# Side-chain swaps in a nanobody against a DUF1844 protein

The target is a DUF1844 domain-containing protein from Acidobacteriota.

Target sequence: MSDEQTNPQTSAEEAFEMPIPPPSFEFLTLSIKTQAEVHMGLLHFGEEKDRPAPDERLSRHTIDMLAMLQEKTKGNLTLEEQRLIDNSLTELRFRFVQVFSGSKSS

Starting nanobody, numbered sequentially along the chain: EVQLVESGGGLVQPGRSLTLSCAASGFTVSIYAMGWYRQAPGKQRELVAAIYGDATKYIDSVRGRFTISRDNAKNSIYLQMNSLRPEDTALYYCARLALGFSGKVLGAYWGQGTQVTVSS

Folding the sequences together gives this model.
Amino acid sequence: MSDEQTNPQTSAEEAFEMPIPPPSFEFLTLSIKTQAEVHMGLLHFGEEKDRPAPDERLSRHTIDMLAMLQEKTKGNLTLEEQRLIDNSLTELRFRFVQVFSGSKSS
Amino acid sequence: EVQLVESGGGLVQPGRSLTLSCAASGFTVSIYAMGWYRQAPGKQRELVAAIYGDATKYIDSVRGRFTISRDNAKNSIYLQMNSLRPEDTALYYCARLALGFSGKVLGAYWGQGTQVTVSS
Repeated sequence: MSDEQTNPQTSAEEAFEMPIPPPSFEFLTLSIKTQAEVHMGLLHFGEEKDRPAPDERLSRHTIDMLAMLQEKTKGNLTLEEQRLIDNSLTELRFRFVQVFSGSKSS
Repeated sequence: EVQLVESGGGLVQPGRSLTLSCAASGFTVSIYAMGWYRQAPGKQRELVAAIYGDATKYIDSVRGRFTISRDNAKNSIYLQMNSLRPEDTALYYCARLALGFSGKVLGAYWGQGTQVTVSS
């Protein structure tokens, strides 16, 4: 099978990109979820030692942005879309407590 | 809760084939960008192949030899590796890729890796 894709030069230090997907509620929701996961330190490139430190303020902010999207779209989603954003928020809120529950000392 | 378990690595002779498998749990593979990365001794982890929806991407050194695929029913991705070469020797990682709005990979959840060694 001949692949006609021309790959740009890619290295370990450069950002990898997929083609921009078509607009969808799923992509929007997952992009915001992804940003929250980054701020919670749940994602990294390379080795475990490269994992960024969690940022509680940005994590909470991003989760709250997704919650606002959930509220503003209430009644206007397909069942699959509703399930995705509901499950995403439930997971993010659970992870938030796991990541930050031990760091609340004064 | 996100777990990625790779399997299928091993020691093979040059020119042979292997199929790597990645079983995912805690999420649905079909709605995420997924990828295979590899890390050879003394080198940085590098992309090998990625899949998102119907789109696939490969690095040049594996194009035409490796094929990434997804089985939604088994919540798994695979890497079919044909015509293996000694330079394909590496620890191969399954990854759930986290995409920003531009399609840029912002990070990943990683598996533990499966070793592929291509040697005479």

All structures and binding changes here are computed predictions, not laboratory measurements.

Trial 1. Here's the takeaway for K104M with V105W: predicted binding deteriorates sharply against the starting design, which remains our reference. Both swaps are in the binder's CDR3. K104 only grazes target A15, F16 and E17, but V105 rests against target F16 and F45 and shares a backbone hydrogen bond with F16. The variant cannot be placed reliably, so there are no new contacts to read. Tryptophan may be too bulky beside those two rings, although the swaps are not tested separately.

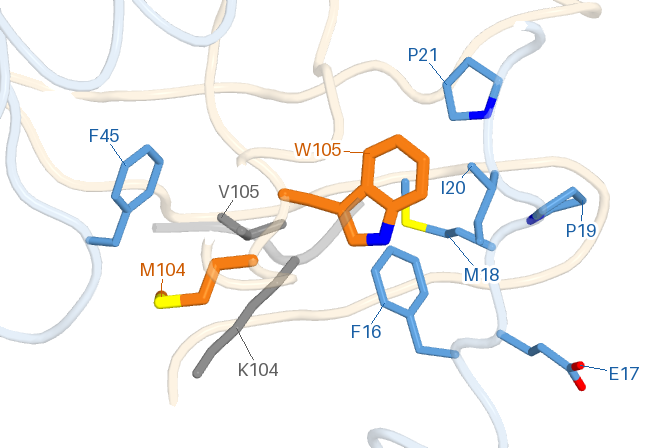
V105W and K104M near target F16, E17 and F45, with old side chains in gray, new ones in orange and target residues in blue. Each close-up shows one of several predicted models, with close polar atoms joined by dashes; some don't hold up in repeat predictions, and the text doesn't count them.

Trial 2. The A55R and K104R pair is roughly neutral for predicted binding. In CDR2, A55 just reaches target M18, whereas R55 hydrogen-bonds to the backbone of target I20. In CDR3, R104 lies against target E17, which the lysine only brushed. The cost of ordering two long, flexible side chains may offset these additions, and neither swap is kept.

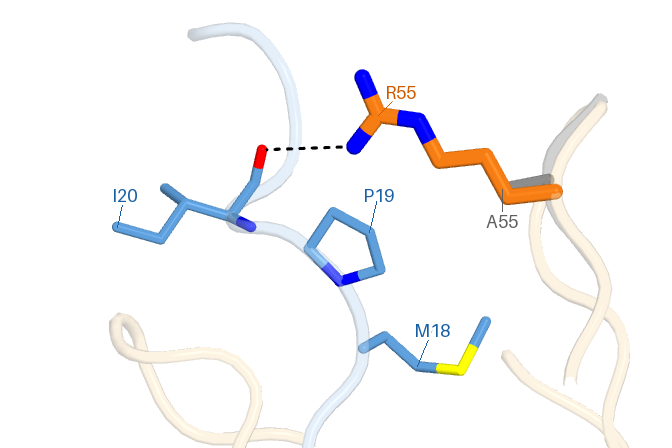
A55R beside target M18, P19 and I20.

Trial 3. Relative to the reference, the G53L, S102T and L106V variant is predicted to bind about the same. In CDR2, L53 gains a faint touch on target P19 and P22, where glycine had no stable partner. In CDR3, T102 stays peripheral, near target I20 and P21, while V106 retains only T34 from leucine's light contacts with target T34, Q35, V38 and F45. The binder shifts, and its K57 loses a hydrogen bond to the backbone of target E17. None of the new side chains packs firmly, and the reference stands.

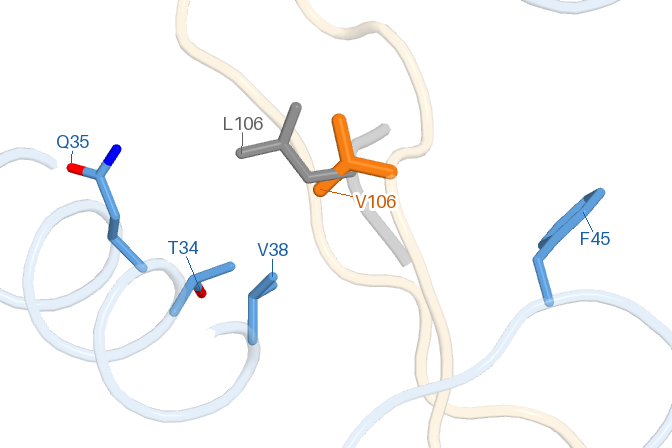
L106V with target T34, Q35, V38 and F45.

Trial 4. In silico, the affinity of the T28S, T56I and L106V variant is on par with the reference. Binder positions 28 in CDR1 and 56 in CDR2 make no lasting target contact before or after. V106 skims target T34 and F45, so one loose fit replaces another, which may be why little changes. These swaps are set aside.

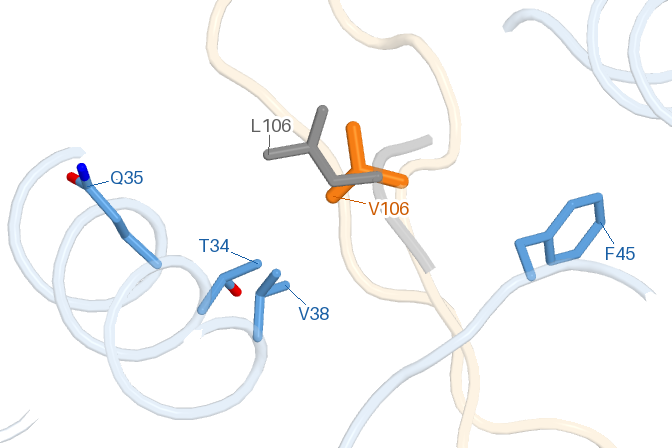
L106V and the surrounding target residues T34, Q35, V38 and F45.

Trial 5. The short version for A55V with L106I: better predicted binding. In CDR2, V55 packs against target M18 and P19, where alanine hardly reached M18. In CDR3, I106 turns a glancing contact with helical target residue V38 into proper packing, and binder L99 also picks up target F27. Closer hydrophobic contact at two separate patches plausibly explains the gain, though I cannot divide the credit. Both swaps enter the reference.

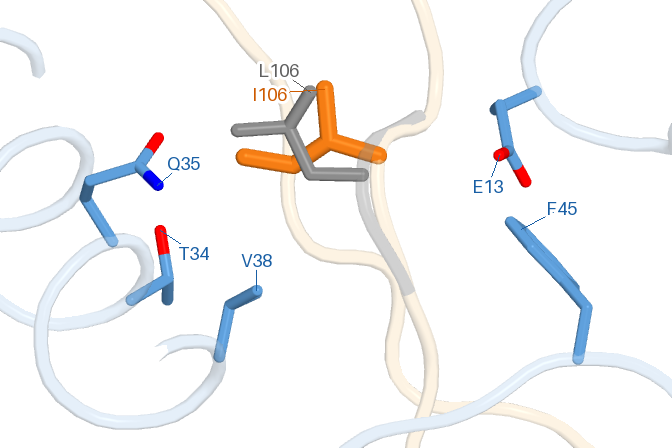
L106I facing target T34, Q35, V38 and F45.

Trial 6. With Y32Q and Y52F, interaction with the target is expected to be strongly disfavoured. In CDR1, Y32 leans on target L30 and hydrogen-bonds to target K33; in CDR2, Y52 lies against target P21 and F27. No trustworthy arrangement emerges for the variant. Glutamine gives up an aromatic ring and phenylalanine a hydroxyl, and either loss could matter. Both tyrosines stay.

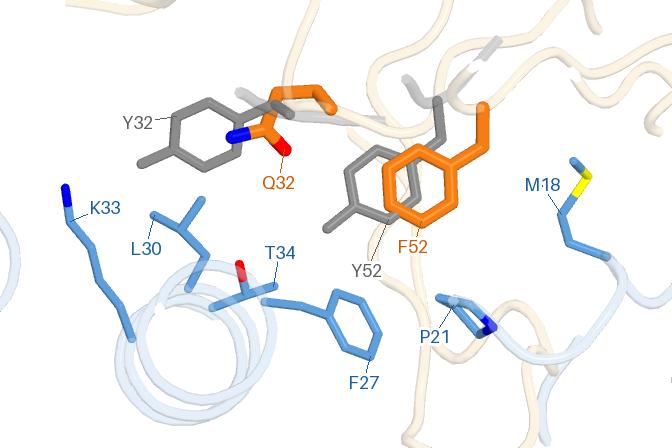
Y52F and Y32Q with target P21, F27, L30 and K33.

Trial 7. The I31L and Y32W pair in CDR1 hurts predicted binding. Binder residue 31 moves from target L30 to E26, while W32 packs against target L30 and T34 but lacks tyrosine's hydrogen bond to target K33. Farther away, binder A108 loses its backbone bond to target H44, and binder Y109 and W110 lose their packing on target L42 and H44, respectively. Reshaping CDR1 seems to loosen another part of the interface, and the pair is dropped.

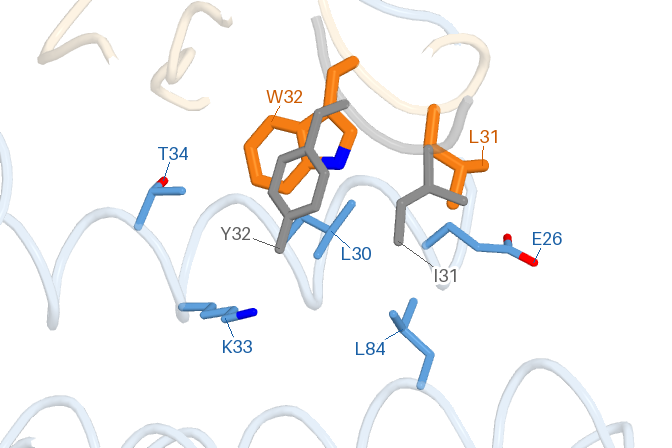
Y32W and I31L near target E26, L30, K33 and T34.

Trial 8. Relative to the reference, A50T with G107Y is predicted to bind far worse. In CDR2, the methyl of A50 sits against target F16 and M18, and in CDR3, G107 passes lightly along target L43, H44 and F45. The variant has no dependable modelled placement. I suspect that at least one site lacks room for a larger side chain, and the reference keeps both small residues.

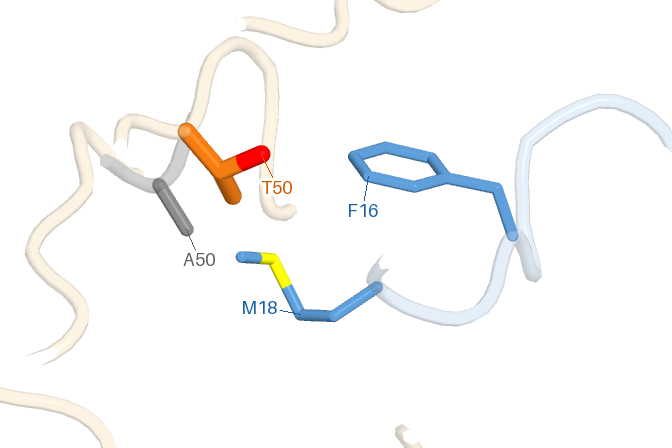
A50T next to target F16 and M18.

Trial 9. In silico, the affinity of the G103M and K104N variant declines relative to the reference. In CDR3, M103 preserves glycine's backbone hydrogen bond to target M18 and adds packing against target M18, I20, P21 and F27. Binder residue 104 trades a faint contact with target E17 for one with E14. However, binder V55 stops packing on target M18, binder Y109 stops packing on target L42, and binder A108 loses its bond to target H44. The local gain apparently costs too much elsewhere, and neither swap is retained.

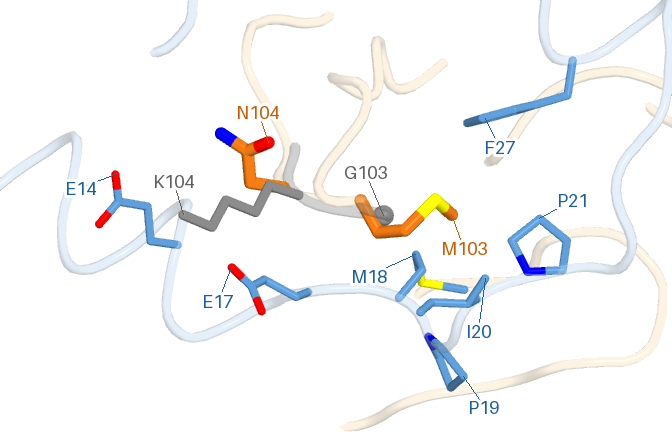
G103M and K104N with target E14, E17, M18, I20, P21 and F27.

Trial 10. The short version for Y58W, A98G and S102T: binding is predicted to improve. In CDR2, W58 gives up tyrosine's slight contact with target F16. In CDR3, T102 brushes target P21 as well as M18 and I20. G98 gives up alanine's packing on target T34, and binder I106 now packs there instead. Removing the methyl may let the larger side chain settle against the helix, but no variant isolates that effect. All three swaps are carried forward.

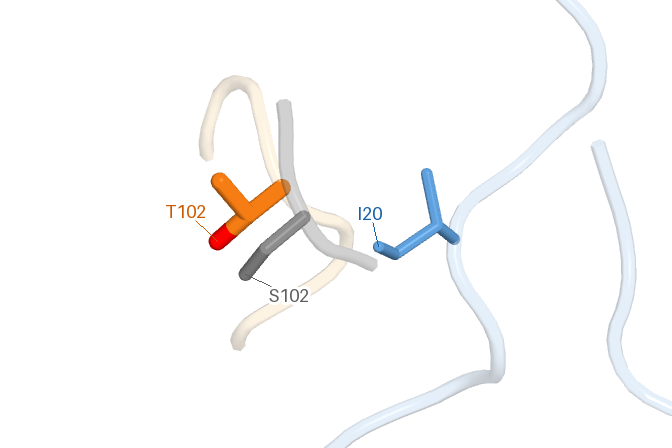
S102T beside target I20.

Trial 11. With T28S and I106L, interaction with the target is expected to be favoured. Binder residue 28 in CDR1 still has no stable partner, and L106 in CDR3 covers target T34 and V38 just as isoleucine did. In the binder's framework, R45 gains packing on target G46 while Y37 loses it on target F45. These contacts do not really explain the improvement. Still, the same leucine only grazed this helix in the starting design, so its fit seems to depend on its surroundings, perhaps G98. This variant becomes the reference.

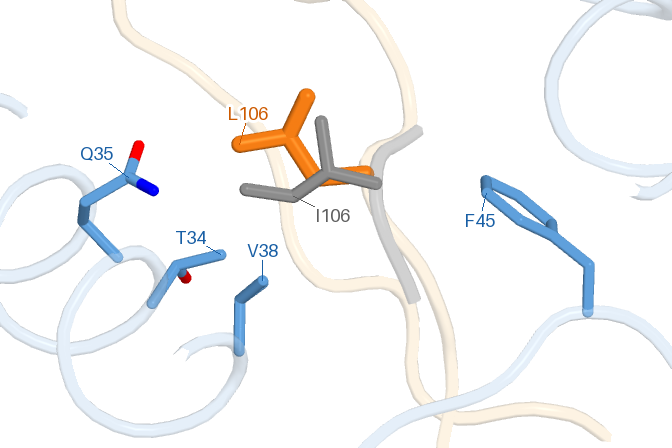
I106L against target T34, Q35, V38 and F45.

Trial 12. Here's the takeaway for L99I with G103P, both in CDR3: predicted binding deteriorates badly. I99 keeps target F27 and adds a backbone hydrogen bond to target T34, but loses leucine's packing on target M18. P103 retains the backbone bond with target M18 and adds packing on target I20 and P21. Binder I31 reaches target L84, and binder R96 forms a salt bridge with target E91. Against that, binder A108 and W110 both lose hydrogen bonds to the backbone of target H44, and binder R45 comes off target G46. Releasing that loop probably outweighs the additions, and the reference is unchanged.

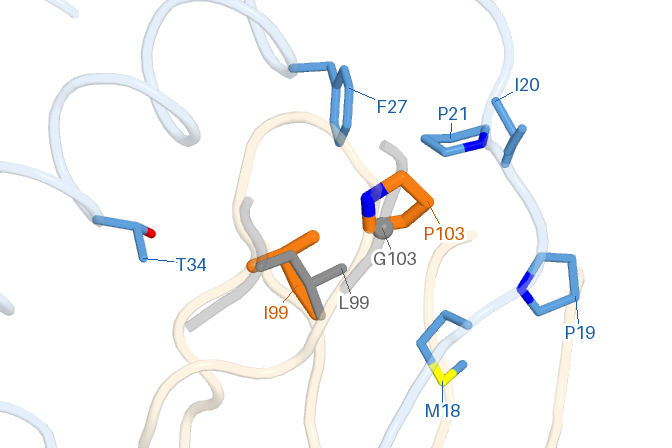
G103P and L99I among target M18, I20, P21, F27 and T34.

Trial 13. The Y32L, F101R and Y109F combination greatly hurts predicted binding. In CDR1, L32 loses both of tyrosine's target partners, L30 and K33. In CDR3, R101 merely grazes target I20, where phenylalanine packed on target L28. F109 lies against target L43 and F45, without tyrosine's hydrogen bond to target E37 or its packing on E37 and L42. Binder K57 gains target M18, but binder L106 stops packing on target T34. Several holds on the helix disappear together, so no single swap can be blamed, and none is kept.

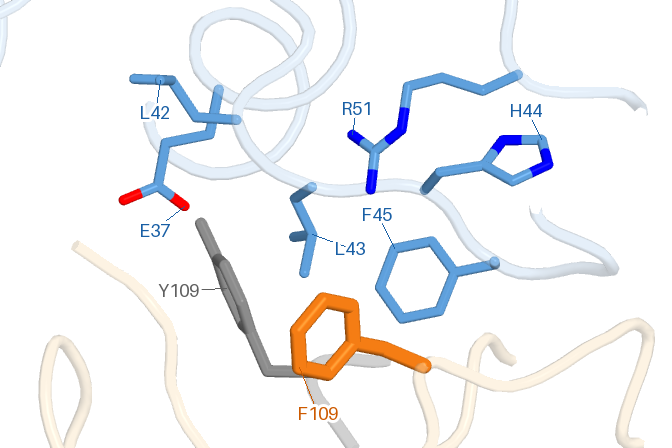
Y109F with target E37, L42, L43, H44 and F45.

Trial 14. Relative to the reference, K57S with F101Y is predicted to bind about equally well. In CDR2, S57 still packs on target F16 but lacks lysine's hydrogen bond to the backbone of target E17. In CDR3, Y101 exchanges packing on target L28 for light contact with target F27 and S31. Neither lost contact appears essential, but with no gain the reference stays.

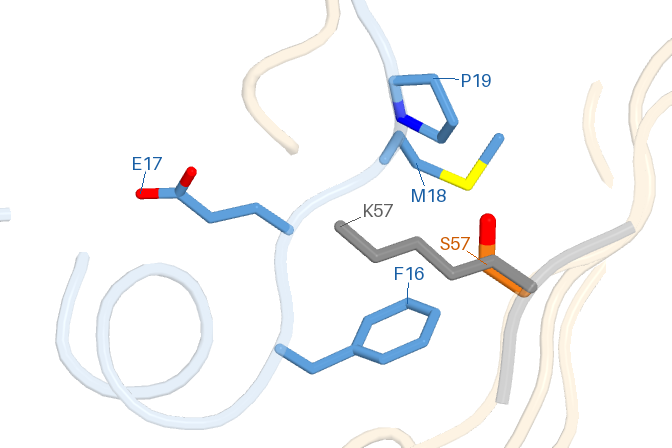
K57S alongside target F16, E17, M18 and P19.

Trial 15. In silico, the affinity of the G98A and L106V variant falls far below the reference. In CDR3, A98 reclaims target T34, while the shorter V106 scarcely reaches target T34 and V38, both of which leucine covered. Binder Y37 regains target F45, and binder R45 loses target G46. Valine may have been tolerated in trials 3 and 4 because leucine then had little packing to lose. The restored alanine could also contribute, and both swaps are discarded.

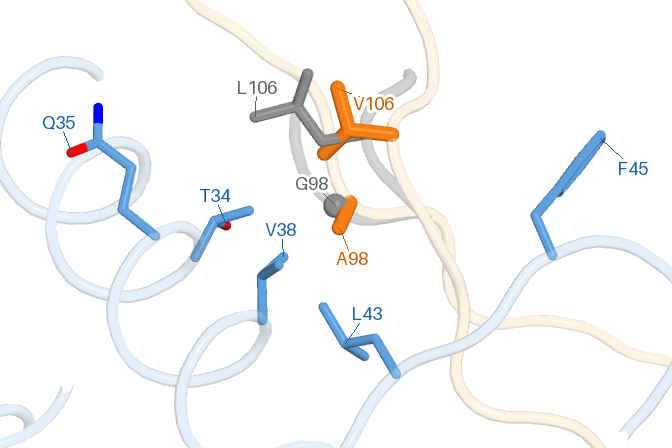
L106V and G98A near target T34, V38, L43 and F45.

Trial 16. The short version for Y52W with L99V: weaker predicted binding. In CDR2, W52 meets the same target residues as tyrosine, P21 and F27. In CDR3, V99 only brushes target M18, S31 and T34, whereas leucine packed against target M18 and F27. Lost reach is the more visible explanation, though the larger ring may also play a part. Neither swap is adopted.

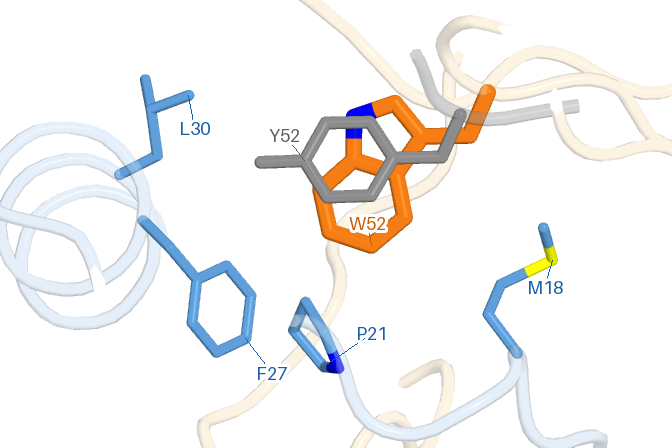
Y52W with target M18, P21, F27 and L30.

The best design overall is the reference from trial 11, carrying T28S, A55V, Y58W, A98G and S102T, with position 106 back at leucine. Its interface is confidently modelled, and it is predicted to bind far better than the starting nanobody.

Final sequence: EVQLVESGGGLVQPGRSLTLSCAASGFSVSIYAMGWYRQAPGKQRELVAAIYGDVTKWIDSVRGRFTISRDNAKNSIYLQMNSLRPEDTALYYCARLGLGFTGKVLGAYWGQGTQVTVSS

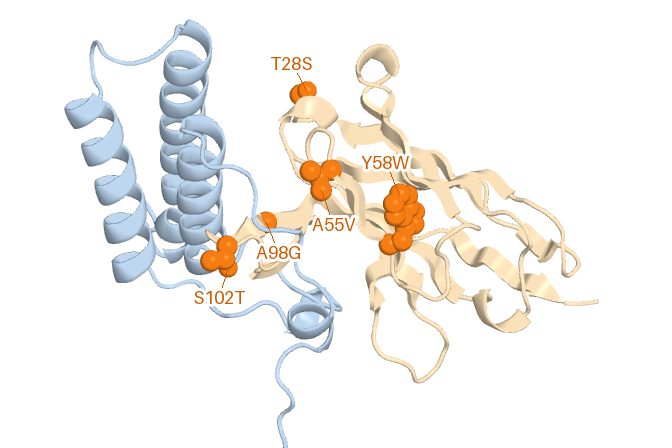
The whole final complex, with the target in pale blue, the binder in pale orange and side chains that differ from the start as orange spheres.

The predictions favour a binder that holds the target's helix and both flanking loops at once. Along the target loop from F16 to P21, that means hydrophobic packing from binder L47, a small A50, a compact V55 and an aromatic Y52, plus a backbone hydrogen bond from G103. Leucine at binder position 99 spans target M18 and F27, which neither isoleucine nor valine manages. On the helix, binder Y32 and Y109 combine ring packing with hydrogen bonds to target K33 and E37, respectively, and binder R96 forms a salt bridge with target E37. Binder L106, with glycine at 98, covers target T34 and V38. At the other loop, binder A108 and W110 hydrogen-bond to the backbone of target H44, while binder V105 and W110 pack on target F45.

Binder positions 57 and 101 appear to allow some variation. Bearing in mind that the swaps come in groups, the predictions argue against replacing the binder's tyrosines at 32 and 109, adding bulk at 50, 103, 105 or 107, or shortening a well-packed leucine. They also disfavour new contacts that come at the expense of the backbone hydrogen bonds to target H44.